The target was gastrokine-1, a protein secreted by the stomach lining, here from a camelid.

Target sequence: MKFTIVFAGLLGAFLTPAFADYNINVSDEDNSGGSGQQSVSVNNEHNVANVDNNNGWGSWNSLWDYETGFAVTRLFHKKVCIVHKMNKEVMPSLQALDALVKEKKGKGPGGPPPKGLMYSVSHNKVNDLDKFGKSIVTMCKGVPTYMAEEIQGESLILYSEKCFITNILWILNISFCGETVEY

Starting minibinder, 63 residues: MKLTNIYKAGNGYYIFDFIKDDGSKALLRVKSLDSPYLKKFKEKHPDYFEGYDKFLKKALASQ

The two are predicted to dock like this:
């Protein structure tokens, strides 16, 4: 390799890759859905994380935009997008996510229990996606999009319309609740 | 409504899973087992908490 191996190799060891992509098989704890696959991509250049969950009828895709502080989840069978403000006290930083994904890929579901977030999804469509940033606009253009607000504190949550639960690699569970996500 | 599980989430909440008579789910989320919200809910609906000691013992043994 070039002389840059001494410095560029060390720089390569010190530099986070601009893009990393991980594929992890997740097991279904009951037999009703079978096993799924998650793909996690980390884009350090644009400060975006993307999680794809391939689970048949329950398939979804989430994009976390650390630049704007918004996240979006697209539910494939419902053909809707749900946008919410990121809870950065609970959701990992982009670097922490990369490290946690590597750890979970090696160890599987063991370790601390996942953290939980819950959101109430609005009945009203969002009229203008531009405030959420280009990544979210691109993902959800032409798709009905709803804002969700985090459910804070102690609460009883009735699944009368159902919640849709996104499980990210035994790290984080994000539940979206309301008529919009009812299956 | 019938209690089906108790566990502690990674961000410290205690989660109480219930199943309703129609088979749908409900969830009670509290910050501690001494929560006044939990106490009031149990007083109002003692029948929902059949098996509470069993599920609590299981949840505490997992820590």
């Amino acid at each position: 390799m070039k002389f840059t191996i001494v410095f560029a190799g060390l720089l390569g060891a010190f530099l986070t890759p601009a893009f990393a992509d991980y594929n992890i098989n997740v097991s279904d704890e009951d037999n009703s859905g079978g096993s799924g696959q998650q793909s996690v991509s980390v884009n350090n250049e644009h400060n975006v994380a993307n999680v794809d969950n391939n689970n048949g009828w329950g398939s979804w895709n989430s994009l976390w935009d650390y630049e704007t502080g918004f996240a979006v989840t697209r539910l494939f069978h419902k053909k809707v997008c749900i946008v919410h403000k990121m809870n950065k006290e609970v959701m990992p930083s982009l670097q922490a996510l990369d490290a946690l994904v590597k750890e979970k890929k090696g160890k599987g579901p063991g370790g601390p229990p996942p953290k939980g977030l819950m959101y109430s999804v609005s009945h009203n469509k969002v009229n203008d996606l531009d405030k959420f940033g280009k990544s979210i606009v691109t993902m959800c253009k032409g798709v009905p999009t709803y804002m969700a607000e985090e459910i804070q504190g102690e609460s009883l949550i009735l699944y009368s319309e159902k919640c849709f639960i996104t499980n990210i690699l035994w790290i984080l569970n994000i539940s979206f609740c309301g008529e919009t996500v009812e299956y | 409504m019938k209690l089906t599980n108790i566990y502690k989430a990674g961000n410290g909440y205690y989660i109480f899973d219930f199943i309703k008579d129609d088979g749908s789910k409900a969830l009670l989320r509290v910050k501690s087992l001494d929560s006044p919200y939990l106490k009031k809910f149990k007083e109002k609906h003692p029948d929902y908490f059949e098996g509470y000691d069993k599920f609590l013992k299981k949840a505490l043994a997992s820590q």

The site centred on the target's stretch from Ile151 to Glu161, which ran from a loop through a strand into a helix, together with Pro113 to Met118. Throughout, residues numbered up to 63 belong to the binder and higher numbers to the target. The binder's third strand paired with the target through backbone hydrogen bonds, from Lys25 to Tyr159, Leu27 to Ile157 and Arg29 to Ser155. The loop after its first strand met Pro114 to Gly116, and its first helix lay against Glu154 to Leu156.

Every structure and every effect on binding described here was computed, and none was measured. Each design was made from the best design so far, initially the starting binder, and compared with it.

## Design 1: positions 9 and 29

In p.Ala9Gly/p.Arg29Lys, the original alanine had grazed the target's Pro113 and Pro114, while the arginine side chain had hydrogen-bonded to the backbone of Ile151 and Gly153. The pair was predicted to be harmful, and no reliable complex emerged. Lysine kept the charge but lacked arginine's broad guanidinium group, which can bridge separate carbonyls. Glycine may also have loosened the first strand.

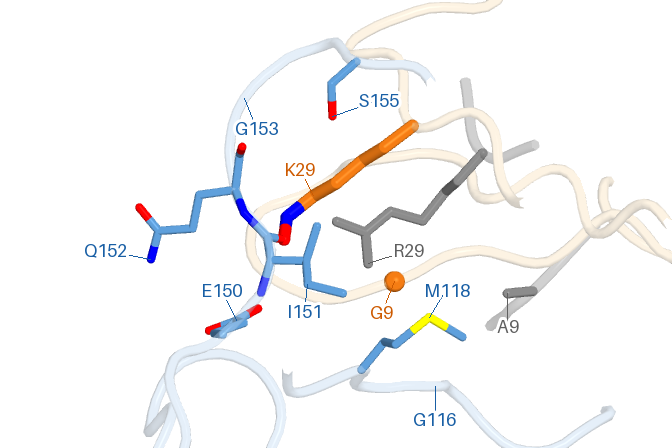
The replacements p.Arg29Lys/p.Ala9Gly near target Gly116, Ile151 and Gly153, with old side chains gray, new ones orange and target residues blue. Each close-up shows one of several predicted models, with close polar atoms joined by dashes; the text counts only contacts that most of the models share.

## Design 2: positions 24, 28 and 29

Next came p.Ser24Ile/p.Leu28Lys/p.Arg29Asp. Ser24 had no lasting contact, Leu28 rested on the target's Leu156, and Arg29 held the target loop's backbone. Predicted binding was reduced, with the binder's placement uncertain. Aspartate could not donate hydrogen bonds to carbonyls, and lysine brought charge to a hydrophobic contact, so either could have been responsible.

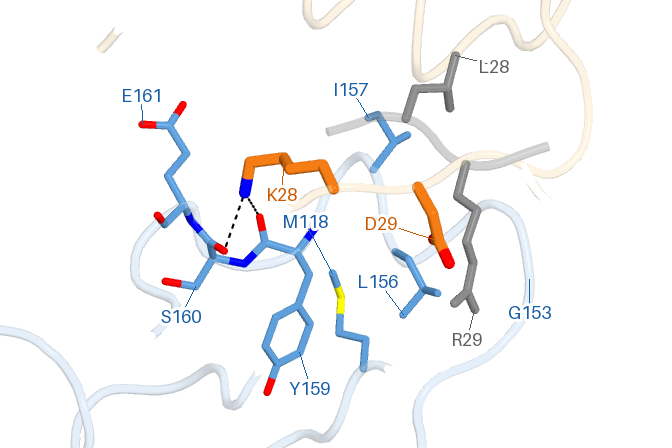
The replacements p.Arg29Asp/p.Leu28Lys with target Gly153, Leu156 and Ile157.

## Design 3: positions 28, 29 and 41

The replacements p.Leu28Ile/p.Arg29Met/p.Phe41Ile involved Arg29 and two residues covering the target's Leu156. This was a poorer predicted binder, without a dependable pose. Methionine offered length but no hydrogen-bond donor, and the isoleucines, branched close to the backbone, may have fitted Leu156 less well.

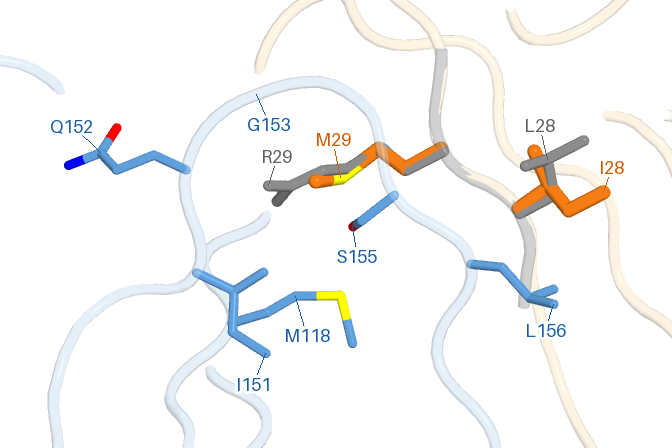
The replacements p.Arg29Met/p.Leu28Ile, overlaid on the earlier pose, near target Ile151, Gly153 and Leu156.

## Design 4: positions 11, 27 and 31

Before p.Asn11Glu/p.Leu27Phe/p.Lys31Arg, Asn11 touched the target's Lys115 and bonded to the Gly116 backbone. Leu27 lay against Met118 and Tyr159, and Lys31 against Glu154. The design came out behind in the prediction and could not be placed reliably. Glutamate lacked asparagine's amide donor, and phenylalanine may have been too bulky beside Met118.

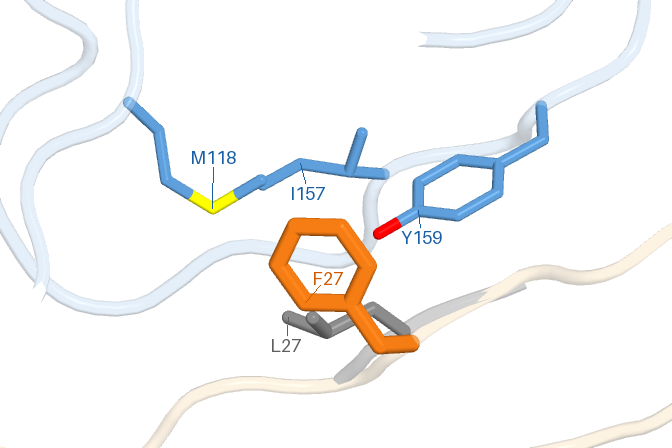
The replacement p.Leu27Phe, overlaid on the earlier pose, with target Met118, Ile157 and Tyr159.

## Design 5: positions 11, 29 and 31

With p.Asn11Leu/p.Arg29Gln/p.Lys31Arg, the residues replaced had contacted the target's Lys115 and Gly116, Ile151 and Gly153, and Glu154, respectively. Predicted binding was reduced, and the arrangement of the complex was unclear. Leucine could not reproduce the side-chain bond to Gly116, and glutamine, though polar, probably lacked arginine's reach.

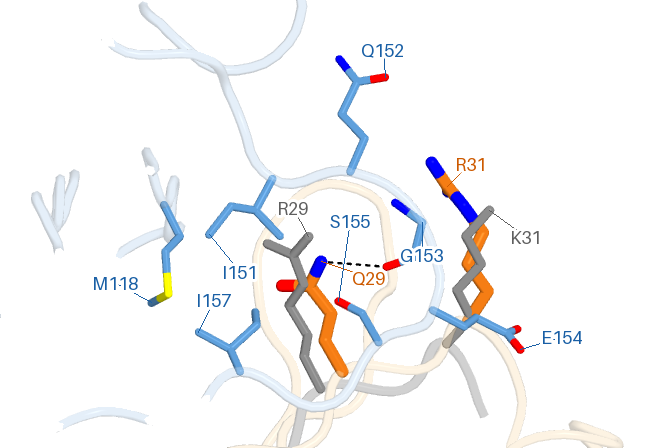
The replacements p.Arg29Gln/p.Lys31Arg near target Ile151, Gly153 and Glu154.

## Design 6: positions 35 and 37

In p.Ser35Val/p.Tyr37Ala, the serine had hydrogen-bonded to the target's Glu154, and the tyrosine had covered Glu154 and Ser155 while bonding to the Leu156 backbone. These replacements were predicted to be harmful, leaving no trustworthy pose. Losing both hydroxyls and an aromatic ring plausibly left this part of the target poorly held.

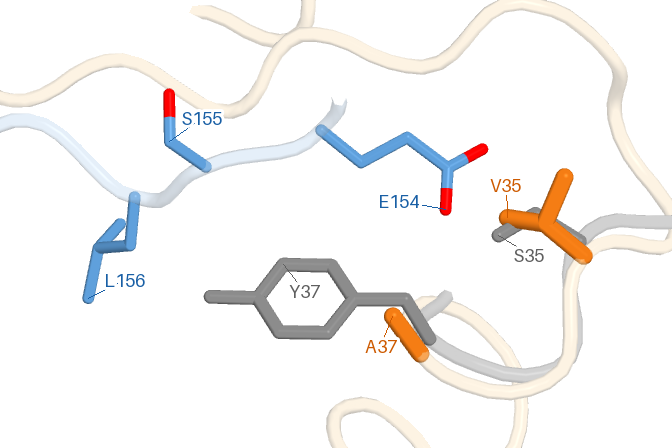
The replacements p.Tyr37Ala/p.Ser35Val, overlaid on the earlier pose, with target Glu154, Ser155 and Leu156.

## Design 7: positions 9 and 24

The pair p.Ala9Leu/p.Ser24Glu replaced an alanine that skimmed the target's Pro113 and Pro114 and a serine without a regular partner. Predicted binding was greatly improved, and this became the best design so far.

Leu9 settled against Gly116, Glu24 brushed Tyr159, and Leu27 gained contact with the Ile157 side of the target strand. Glycine's lack of a side chain leaves its backbone accessible, and leucine probably covered surface that alanine could not reach. The two replacements were not tested separately, however.

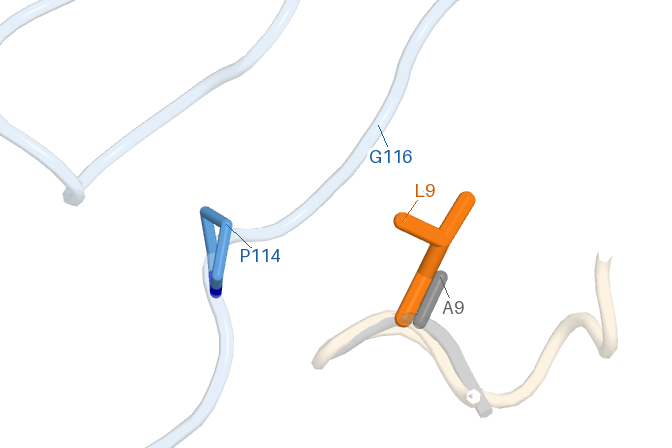
The replacement p.Ala9Leu with target Pro114 and Gly116.

## Design 8: positions 26, 31 and 54

In p.Ala26Leu/p.Lys31Glu/p.Lys54Glu, Ala26 had touched the target's Leu158, Lys31 had lain against Glu154 and bonded to it through the binder's backbone, and Lys54 had no persistent contact. Predicted binding was essentially unchanged, so Design 7 was kept.

Leu26 reached Tyr159 as well as Leu158. Glu31 retained the backbone bond but put a negative charge near Glu154. Added packing and repulsion may have cancelled, or each may have mattered little.

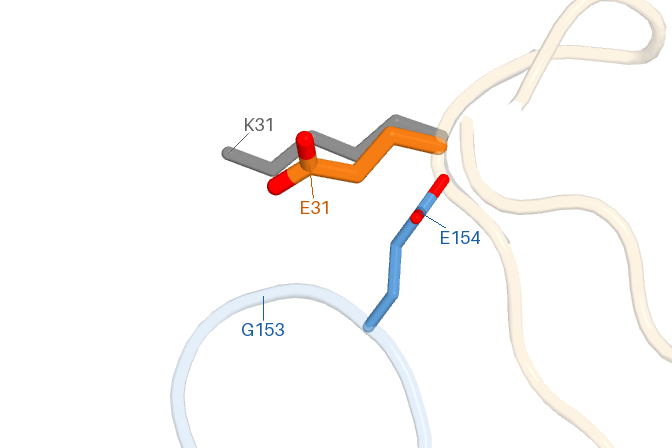
The replacement p.Lys31Glu with target Gly153 and Glu154.

## Design 9: positions 9, 27 and 41

The set p.Leu9Val/p.Leu27Tyr/p.Phe41Tyr altered residues resting on the target's Gly116, Met118 and Ile157, and Leu156, respectively. It was a much poorer predicted binder, with no credible placement. Valine may have fallen short of Gly116, while the tyrosines added bulk and polar hydroxyls at hydrophobic contacts.

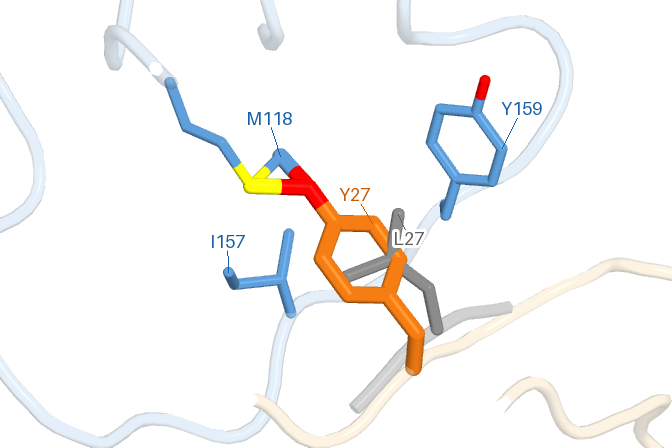
The replacement p.Leu27Tyr with target Met118, Ile157 and Tyr159.

## Design 10: positions 8, 31 and 37

Before p.Lys8Tyr/p.Lys31Asp/p.Tyr37Asp, Lys8 grazed the target's Pro113, Lys31 met Glu154, and Tyr37 covered Glu154 and Ser155. The design came out far behind in the prediction, its pose unresolved. Since an acid at position 31 had been tolerated in Design 8, the lost ring or the combined negative charge near Glu154 seemed likelier causes.

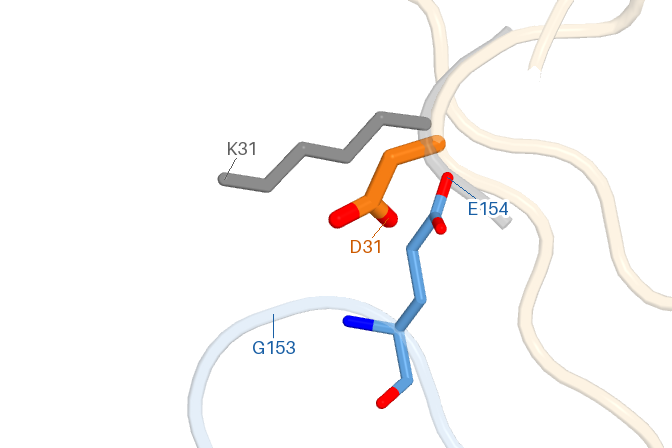
The replacement p.Lys31Asp, overlaid on the earlier pose, with target Gly153 and Glu154.

## Design 11: positions 26, 31 and 59

The replacements p.Ala26Leu/p.Lys31Glu/p.Ala59Leu revisited the contacts with the target's Leu158 and Glu154 and altered a second-helix alanine that had no stable target contact. The set was predicted to be helpful and was carried forward.

Leu26 lay on Leu158, and Glu31 kept its backbone bond despite the neighbouring like charge. Lys25 gained a backbone bond to Ser160, and Glu24 reached Leu158 while approaching the similarly charged Glu161. Leu27 lost its packing against Ile157. The design differed from Design 8 only at positions 54 and 59, neither in steady contact, so direct contacts did not explain the difference. Leu59 may have steadied the binder's fold.

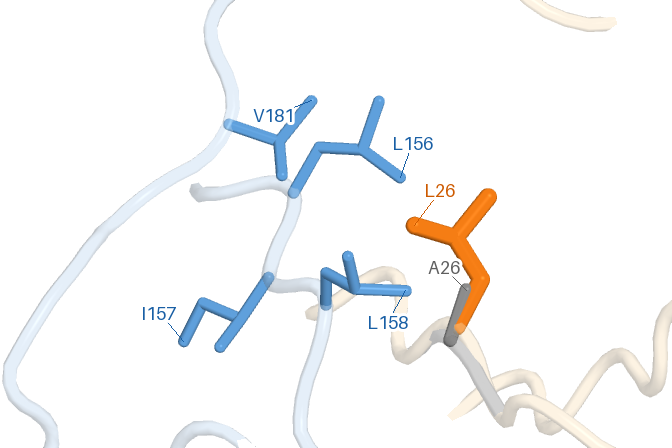
The replacement p.Ala26Leu with target Leu156, Ile157 and Leu158.

## Design 12: positions 30 and 31

In p.Val30His/p.Glu31Lys, both original residues had lain against the target's Glu154. Predicted binding was sharply reduced.

His30 formed hydrogen bonds to Ser155 and the Glu154 backbone, and Lys31 bonded backbone to backbone with Glu154. However, Tyr13 lost its hold on Gly153, and Glu24 left Leu158. Lysine had served at position 31 in Design 7, so histidine was the likelier cause, perhaps by shifting the target loop. New hydrogen bonds did not guarantee a better predicted interface.

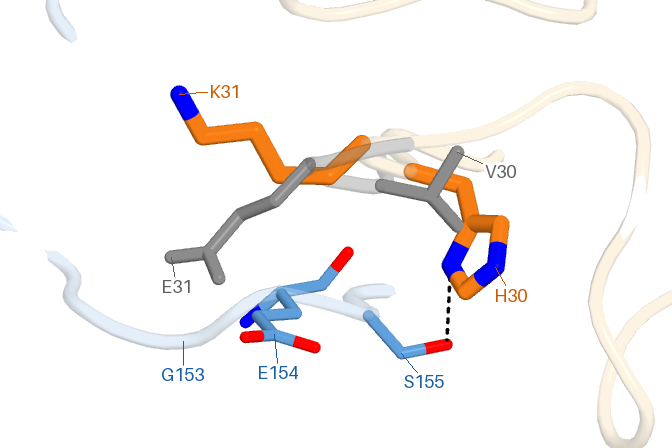
The replacements p.Glu31Lys/p.Val30His with target Gly153, Glu154 and Ser155.

## Design 13: positions 26, 29 and 37

Before p.Leu26Ile/p.Arg29Leu/p.Tyr37Val, Leu26 touched the target's Leu158, Arg29 bonded to Ile151 and Gly153, and Tyr37 covered Glu154 and Ser155. The combination was predicted to be very harmful, and no convincing complex formed. Aliphatic side chains presumably could supply neither arginine's hydrogen bonds nor tyrosine's broad face.

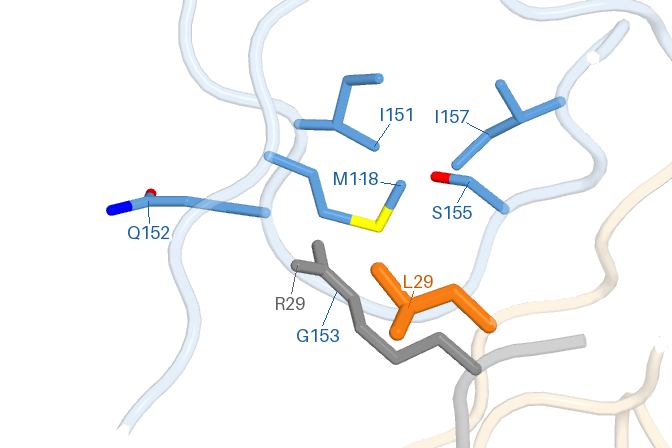
The replacement p.Arg29Leu near target Ile151, Gly153 and Ser155.

## Design 14: positions 17, 40 and 54

Of the residues replaced in p.Asp17Asn/p.Lys40Glu/p.Lys54Glu, Asp17 had brushed the target's Tyr159, and neither lysine had a consistent partner. The result was a better predicted binder and became the best design so far.

None of the new side chains held a steady contact. Instead, Glu24 moved from Leu158 to Tyr159 and away from Glu161, while Lys25 exchanged a backbone bond to Ser160 for one to Glu161 and rested against that residue. Relief of repulsion may have helped, but the effect appeared indirect and could not be assigned to one replacement.

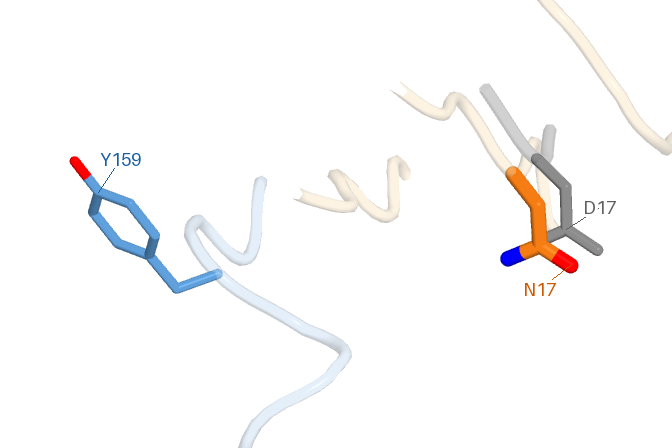
The replacement p.Asp17Asn with target Tyr159.

## Design 15: positions 11, 13 and 27

In p.Asn11Asp/p.Tyr13Glu/p.Leu27Phe, Asn11 and Tyr13 had bonded to the target backbone at Gly116 and Gly153, respectively, and Leu27 by then lay against Met118 and Ile157. Predicted binding was greatly reduced, with no well-defined pose. Carboxylates could not replace the amide and hydroxyl as donors, and phenylalanine may again have crowded the site.

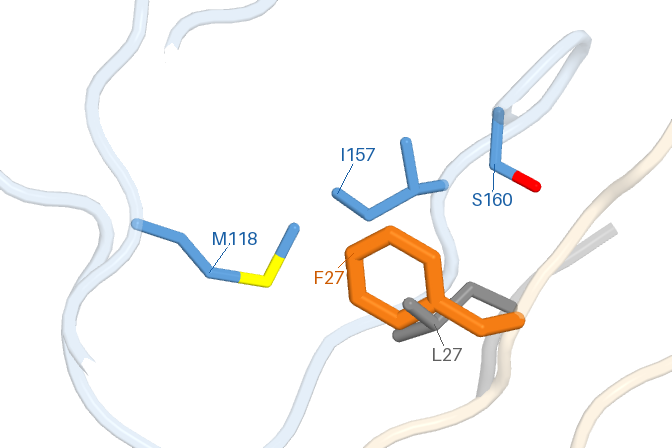
The replacement p.Leu27Phe, overlaid on the earlier pose, with target Met118, Ile157 and Ser160.

## Design 16: positions 11 and 31

The pair p.Asn11Gly/p.Glu31Leu replaced the asparagine at the target's Lys115 and Gly116 and the glutamate beside Glu154. It came out far behind in the prediction, and the binder's position was uncertain. Removing a like charge did not compensate, perhaps because glycine gave up the asparagine's contacts or because leucine suited the charged neighbour poorly.

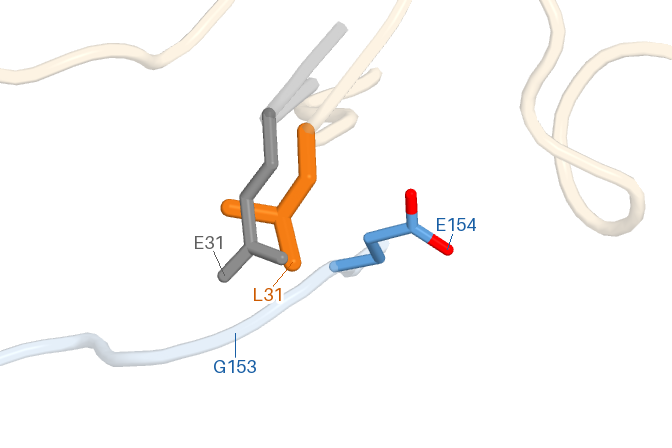
The replacement p.Glu31Leu with target Gly153 and Glu154.

## Design 17: positions 9, 10 and 32

Before p.Leu9Ile/p.Gly10Met/p.Ser32Tyr, Leu9 rested on the target's Gly116, Gly10 bonded backbone to backbone with Pro114, and Ser32 skimmed Glu154. This was a far poorer predicted binder, lacking a reliable placement. Glycine permits loop conformations that other residues resist, so methionine may have disturbed the Pro114 bond. Isoleucine's different branching could also have spoiled the fit.

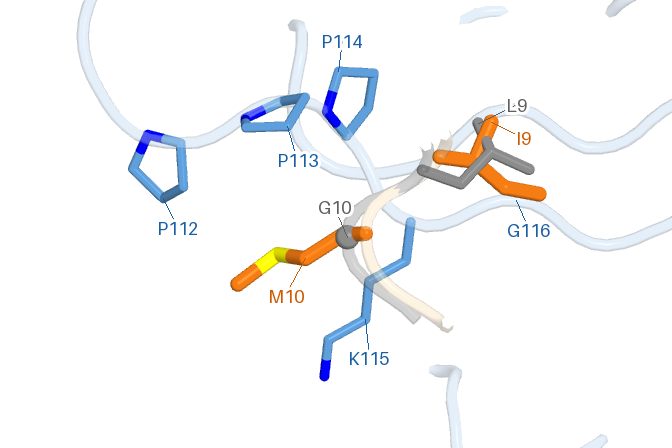
The replacements p.Gly10Met/p.Leu9Ile near target Pro114, Lys115 and Gly116.

## Design 18: positions 10, 27 and 30

In p.Gly10Asp/p.Leu27Met/p.Val30Ala, the original residues had contacted the target's Pro114, Met118 and Ile157, and Glu154, respectively. The set was predicted to be strongly harmful and gave no dependable complex. Aspartate may have strained the loop, while flexible methionine and small alanine may have packed less snugly.

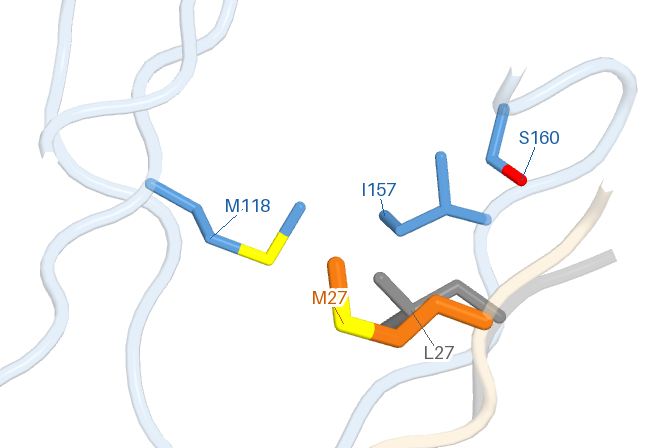
The replacement p.Leu27Met, overlaid on the earlier pose, with target Met118, Ile157 and Ser160.

## The resulting binder and its site

The best overall was Design 14, a far better predicted binder than the start, with a confidently modelled interface. It carried p.Ala9Leu/p.Asp17Asn/p.Ser24Glu/p.Ala26Leu/p.Lys31Glu/p.Lys40Glu/p.Lys54Glu/p.Ala59Leu.

Final sequence: MKLTNIYKLGNGYYIFNFIKDDGEKLLLRVESLDSPYLKEFKEKHPDYFEGYDEFLKKLLASQ

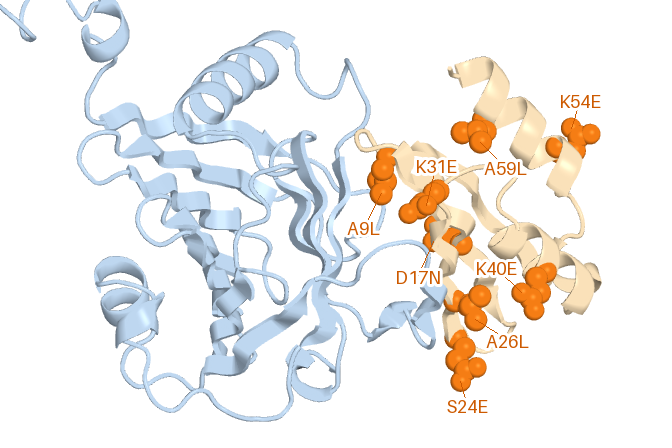
The whole final complex, with the target pale blue, the binder pale orange and side chains differing from the start as orange spheres.

Because replacements always came in groups, preferences at single positions remained inferences. The predictions favored a binder strand paired with the target from Ser155 to Ser160, backed by hydrophobic side chains: Leu27 against Met118 and Ile157, Leu26 against Leu156 and Leu158, and Leu28 and Phe41 against Leu156. At the neighbouring segment, they favored Leu9 over Gly116 and glycine at position 10 beside Pro114.

They also favored side-chain donors for the target's backbone: Arg29 for Ile151 and Gly153, Tyr13 for Gly153, and Asn11 for Gly116. Around Glu154, the preferred set was compact Val30, the hydroxyl of Ser35 and the ring of Tyr37, while position 31, which bonded through its backbone, accepted lysine or glutamate.

The predictions argued against replacing Gly10, Asn11, Arg29 or Tyr37, against aromatic residues or methionine at position 27, and against histidine or alanine at position 30. At position 9, glycine, valine and isoleucine appeared only in poorer predicted binders, and leucine remained the favored choice.